# Substitutions in a minibinder against a uracil-DNA glycosylase-like protein

The target was a uracil-DNA glycosylase-like domain-containing protein from unclassified Caudoviricetes.

Target sequence: MIRKTVLLGMNNPDPNDAFATQKKTGSGYRLLSFMNEYLRPRKIEIGGYDFERFFDRMNVLDTAEWDLAAAISRREEILEKVRGRRVIVCGASTILALGLNPDLLRNHTYSVSIGDYFNWRKHNKTTWCRFPHPSGANRLFNLESYRVAAGKVLWEEIANGVGWASHALMPNEAYLVNYYREPKERFSYPPT

Starting binder: MIKNQSFKELDKEFSKEFAEIKSKKRSGELSKDETFEALGKLFAKFKKLRKEVLREFLKRKSQ

Predicted complex (target, then binder):
Amino acid sequence: MIRKTVLLGMNNPDPNDAFATQKKTGSGYRLLSFMNEYLRPRKIEIGGYDFERFFDRMNVLDTAEWDLAAAISRREEILEKVRGRRVIVCGASTILALGLNPDLLRNHTYSVSIGDYFNWRKHNKTTWCRFPHPSGANRLFNLESYRVAAGKVLWEEIANGVGWASHALMPNEAYLVNYYREPKERFSYPPT
Amino acid sequence: MIKNQSFKELDKEFSKEFAEIKSKKRSGELSKDETFEALGKLFAKFKKLRKEVLREFLKRKSQ
Repeated sequence: MIRKTVLLGMNNPDPNDAFATQKKTGSGYRLLSFMNEYLRPRKIEIGGYDFERFFDRMNVLDTAEWDLAAAISRREEILEKVRGRRVIVCGASTILALGLNPDLLRNHTYSVSIGDYFNWRKHNKTTWCRFPHPSGANRLFNLESYRVAAGKVLWEEIANGVGWASHALMPNEAYLVNYYREPKERFSYPPT
Repeated sequence: MIKNQSFKELDKEFSKEFAEIKSKKRSGELSKDETFEALGKLFAKFKKLRKEVLREFLKRKSQ
């Protein structure tokens, strides 16, 4: 049995809720919207609650502040946590912090920059898929082809994944109530 | 028929239906496209059901 696919970023304002989907300005919201854009021709929409549960969501930093040196100091811990797993790694800073070689994650059959992303490559027993950072400042996601490719990868990990099928691990009533609160009223819900 | 479903009970039903769809895909009973459609309908169904349970939960807390 395969554990859930990891969504791995650098940091976010709530360090205990990586890739949370409730804030429209957040990376989780954007990833969810890419997946639903991919699904829209079939008139199917996935809710953020389900999206958040089908991935193990983590950041390299356990604080809100971006700090490359602090992230590098956690490199070995994070690499061990993801060993043997499938990981969607978001952003060049995350790759740098982990000491990963972006050329080893690249699909060399493509001659365009999209070949840097959205391809699964095994490296040191972990299977990686590189995403551009899904922030609003990243202009690559102004391109429909990047949004659709990201959405396709995300959907396929949910649809073909097996980690969820064994149990509905971790939602309980408190988590679901917290998910539907207004963003300023949300408390953190750790993924453990 | 369950009138007062909890979120935990809904998640158990969701997981059961998800596993059934995945099992049918592995056996070849469902094609890739049929699996895609079945999973999409499953997600839409339970998104609606969870919102209904949440709405009832919040009504009871306001009384």

All structures and binding outcomes here were computed predictions, and none was measured.

## Round 1: L39A/L54Q

Leu39 and Leu54, on binder helix 2, had no assignable partners, since the starting design could not be placed reliably on the target. L39A/L54Q was predicted to bind worse and was dropped. Its placement was also uncertain, so contacts offered no explanation.

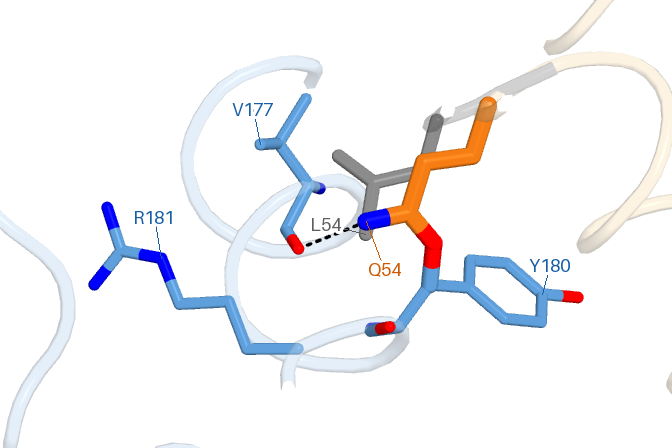
L54Q near target Val177, Tyr180 and Arg181, with the old side chain gray, the new one orange and target residues blue. Each close-up shows one of several predicted models, with close polar atoms joined by dashes; the discussion ignores those that don't recur across predictions.

## Round 2: F18Y/L54A

F18Y/L54A added a hydroxyl on binder helix 1 and trimmed a leucine on helix 2, both without defined contacts beforehand. A predicted gain made this the running best. Tyr18 lay against target Phe54 and Trp164 and hydrogen-bonded to the backbone of Ile158 and Val162, while Ala54 met target Val177 and Tyr180. The hydroxyl may have anchored helix 1, or alanine allowed a closer approach; neither substitution was tested alone.

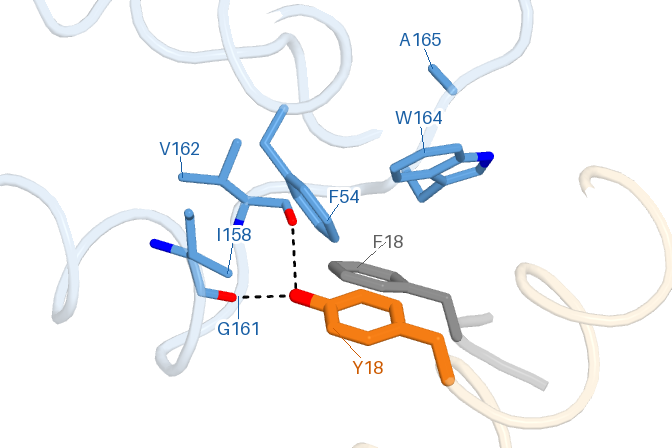
F18Y among target Phe54, Ile158, Val162 and Trp164.

## Round 3: L58I

Binder Leu58, late in helix 2, rested on target Val177 and Arg181. L58I left predicted binding about the same and was not kept. Isoleucine reached both partners, suggesting that branching mattered little here.

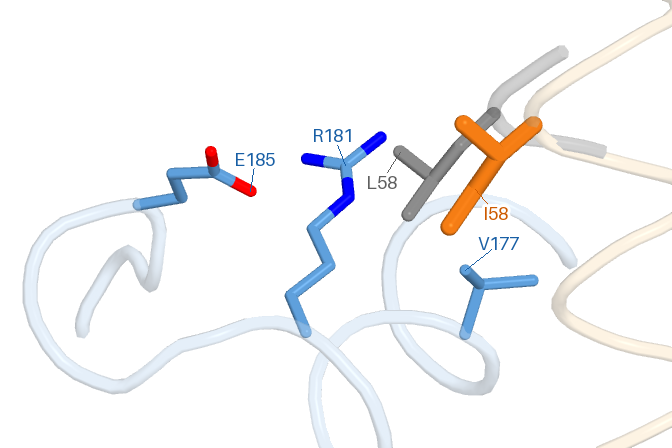
L58I beside target Val177, Arg181 and Glu185.

## Round 4: D11R/R50L

Binder Asp11 hydrogen-bonded to target Tyr49, touched Trp164 and formed a salt bridge with Arg53. Binder Arg50 paired with target Asp50 and leaned on Tyr49 and Tyr180. D11R/R50L brought a large predicted loss and was discarded. No reliable arrangement remained, plausibly because both salt bridges were removed and a positive charge was introduced near target Arg53.

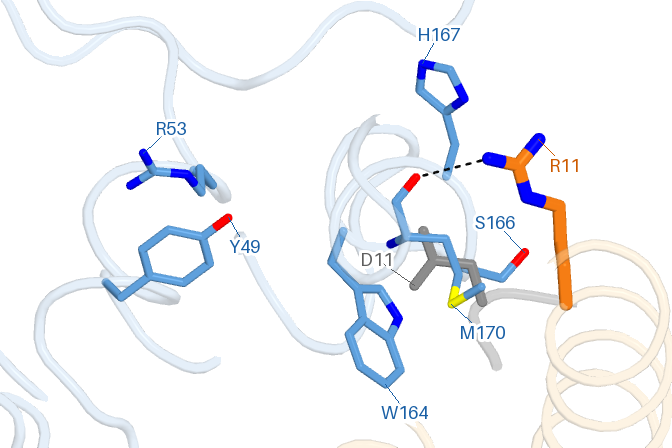
D11R with target Tyr49, Arg53 and Trp164.

## Round 5: F43Q

Midway along binder helix 2, Phe43 sat among target Ile46, Asp50, Phe54 and Trp155. F43Q was predicted to bind far worse than the running best. The variant could not be placed with confidence, probably because a polar amide was a poor replacement for a ring in this largely hydrophobic patch.

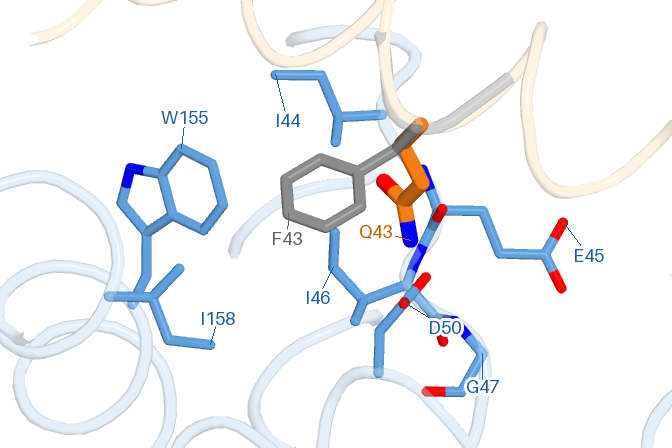
F43Q superimposed on the earlier design's pose, near target Ile46, Asp50 and Trp155.

## Round 6: L39A

One turn away, binder Leu39 contacted target Trp155 and Ala159. L39A, now made alone, was predicted to destabilize the complex and was dropped. The binding mode became uncertain, suggesting that a methyl group was too short to cover this nonpolar surface.

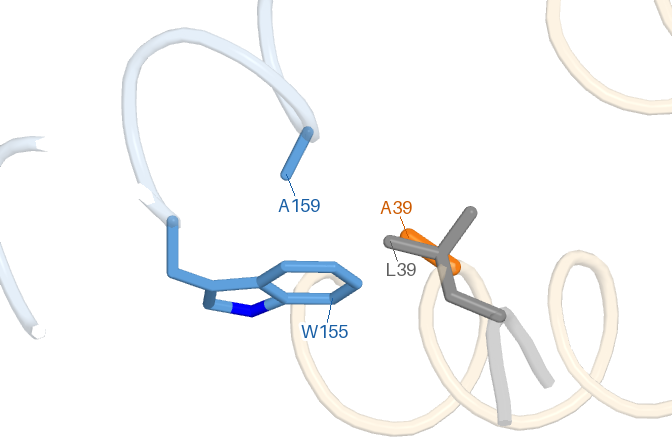
L39A beside target Trp155 and Ala159.

## Round 7: K25A

Lys25, on binder helix 1, donated a hydrogen bond to target Asn160. Predicted binding was essentially unchanged by K25A, and the running best stood. Alanine made no persistent contact, so that bond appeared dispensable.

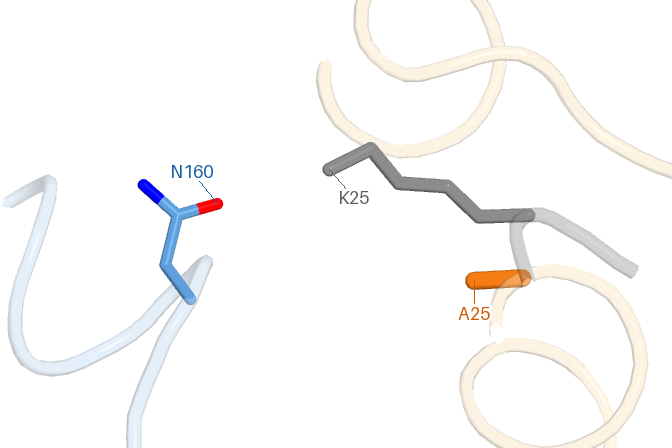
K25A beside target Asn160.

## Round 8: F57K

Binder Phe57 lay across a target helix at Glu173, Ala174 and Val177. F57K gave a predicted loss and was set aside. The model no longer settled on a dependable pose. Lysine might have paired with the glutamate, but the ring's broad nonpolar face apparently served better.

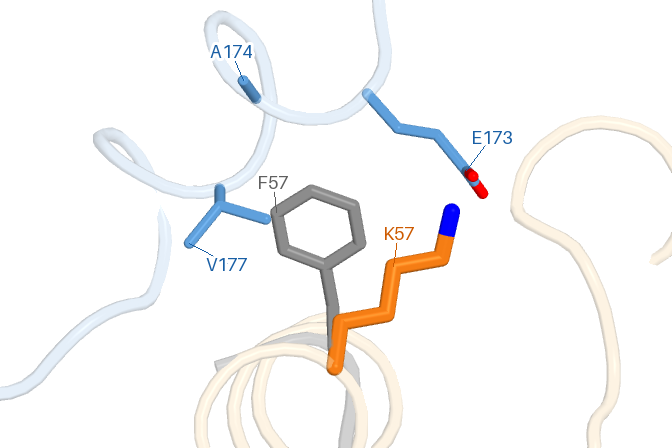
F57K overlaid on the earlier design's pose, with target Glu173, Ala174 and Val177.

## Round 9: K22I

On binder helix 1, Lys22 touched the target loop residue Gly161 and hydrogen-bonded to its backbone. K22I was predicted to bind far better and became the running best. Isoleucine kept the contact without the bond, while binder Arg26 gained hydrogen bonds to the backbone of target Asn160 and Gly161. Glycine leaves the main chain accessible, and a compact hydrophobic side chain may have seated well against it, bringing Arg26 within reach.

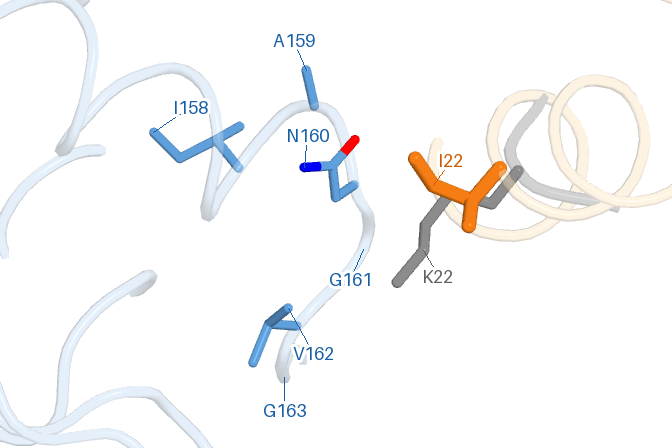
K22I near target Asn160, Gly161 and Val162.

## Round 10: F14Y/S15K

Binder Phe14 contacted target Phe54 and Trp164, and its neighbor Ser15 also touched that tryptophan. F14Y/S15K made no appreciable difference to predicted binding and was not retained. Tyr14 hydrogen-bonded to target Asp50, and binder Lys51 paired with target Glu182. However, Lys15 approached the like-charged target Arg53, both substituted positions lost Trp164, and binder Asp11 lost target Tyr49. These changes may have offset one another.

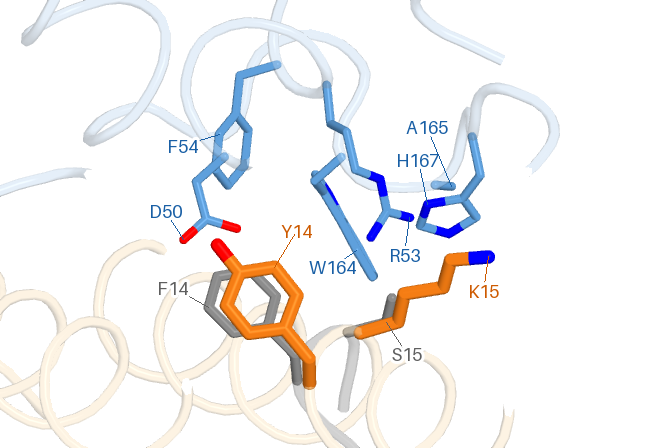
F14Y/S15K with target Asp50, Arg53, Phe54 and Trp164.

## Round 11: L58G

L58G removed the binder side chain that reached target Val177 and Arg181. The prediction stayed roughly level, and leucine was retained. Glycine had no lasting partner and a few other packing contacts disappeared, implying that position 58 contributed little.

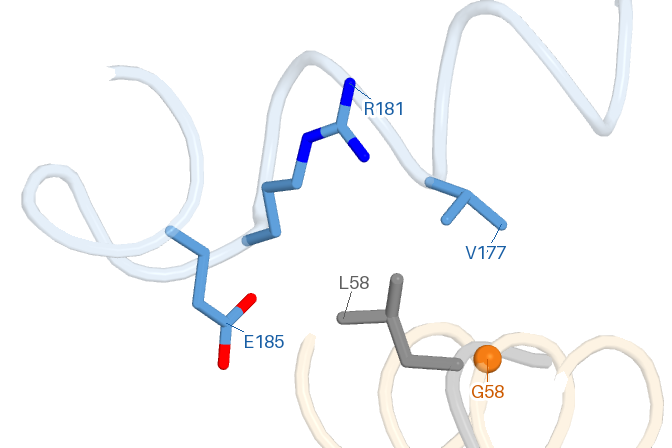
L58G near target Val177, Arg181 and Glu185.

## Round 12: A54H

In the running best, binder Ala54 touched target Val177. A54H was predicted to bind about equally well and was not adopted. Histidine met target Tyr180 instead, while binder Phe7 and Phe57 lost some packing. The larger residue seemed to trade one contact for others.

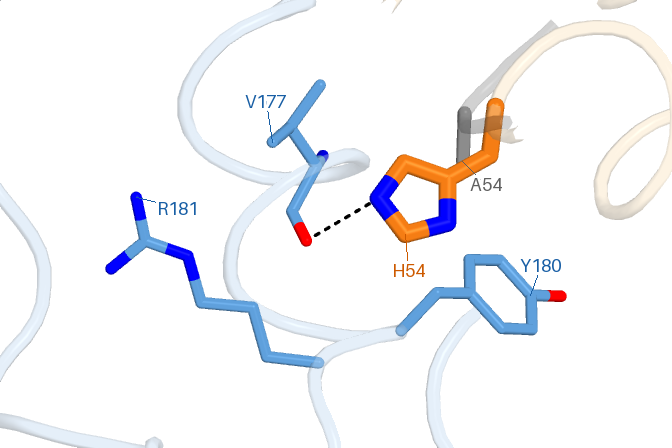
A54H beside target Val177, Tyr180 and Arg181.

## Round 13: F36T

Early in binder helix 2, Phe36 pressed against target Arg42 and Trp155. F36T was predicted to stabilize the complex and was carried forward. Threonine kept both partners, and binder Lys32 gained a salt bridge with target Glu156. The smaller side chain perhaps let this end of the helix settle closer.

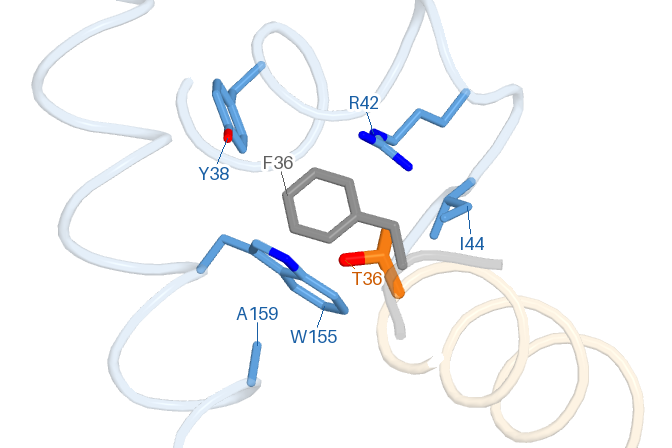
F36T with target Tyr38, Arg42 and Trp155.

## Round 14: F43L

Binder Phe43 now contacted target Ile46, Asp50, Phe54, Trp155 and Ile158. F43L was about neutral for predicted binding, so the running best stood. Leucine lost Phe54 and Ile158 but held the others. Set beside glutamine, this suggested that the site needed hydrophobic bulk more than aromaticity.

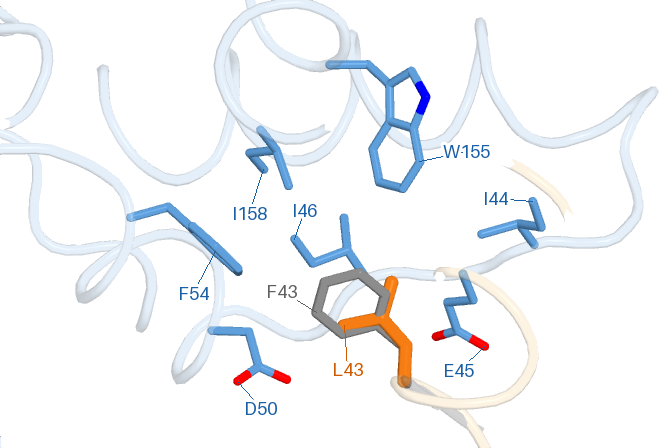
F43L among target Ile46, Asp50, Phe54, Trp155 and Ile158.

## Round 15: K25Y/L58E

Binder Lys25 hydrogen-bonded to target Asn160 and the Ala159 backbone, while binder Leu58 still rested on target Val177 and Arg181. K25Y/L58E was predicted to bind worse and was dropped. Tyr25 only grazed the lysine's partners, whereas Glu58 kept Val177 and formed a salt bridge with Arg181. The pair alone could not show which substitution was responsible.

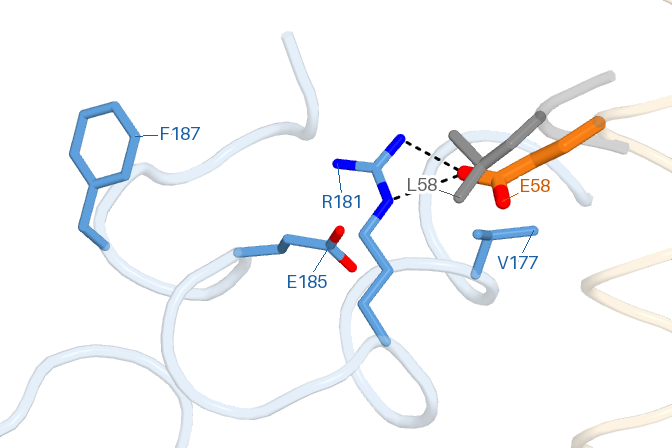
L58E near target Val177, Arg181, Glu185 and Phe187.

## Round 16: L58E

L58E alone replaced the binder leucine lying on target Val177 and Arg181. Predicted binding hardly moved, and it was not kept. Glu58 again paired with Arg181, but nearby target Glu185 may have offset the attraction. This pointed to K25Y in the previous predicted loss. Since alanine had been tolerated there in an earlier design, tyrosine's bulk seemed a likelier cause than the missing hydrogen bonds.

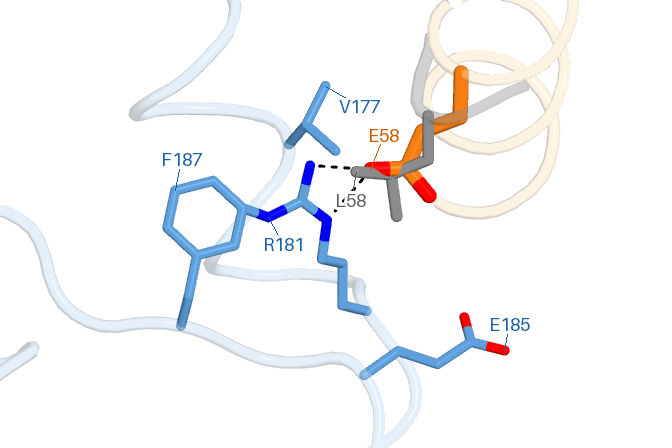
L58E with target Val177, Arg181, Glu185 and Phe187.

## Round 17: D11L

Binder Asp11 still held its hydrogen bond to target Tyr49 and salt bridge with Arg53. D11L produced a predicted loss and was rejected. Leucine merely brushed target Tyr49 and Leu169. Consistent with round 4, this site appeared to favor a carboxylate able to satisfy both polar partners.

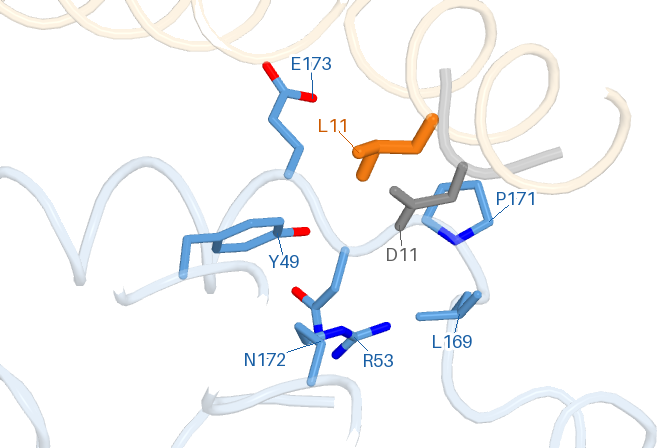
D11L near target Tyr49, Arg53 and Leu169.

## The final design and what the target favored

The overall best carried F18Y/K22I/F36T/L54A and was predicted to bind far better than the start, with a confidently modelled interface.

Final binder: MIKNQSFKELDKEFSKEYAEIISKKRSGELSKDETTEALGKLFAKFKKLRKEVAREFLKRKSQ

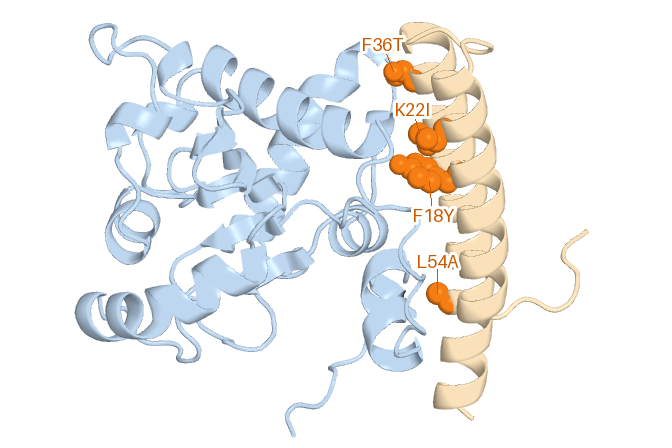
The final complex, with the target pale blue, the binder pale orange and side chains that differ from the start as orange spheres.

On binder helix 2, the predictions favored substantial hydrophobic side chains: Leu39 against target Trp155 and Ala159, phenylalanine or leucine at 43 against target Ile46 and Trp155, and Phe57 over target Ala174 and Val177. Threonine was preferred to phenylalanine at 36. Position 54 accepted alanine or histidine, and 58 tolerated every single substitution tried.

On helix 1, they favored Asp11 facing target Tyr49 and Arg53, and Ile22 against target Gly161, with binder Arg26 bonding to the nearby backbone. Binder Tyr18 combined aromatic packing with backbone hydrogen bonding, although its contribution was never separated from that of Ala54. The predictions argued against glutamine at 43, lysine at 57, shortening Leu39, removing the acid at 11 and, probably, placing a bulky ring at 25.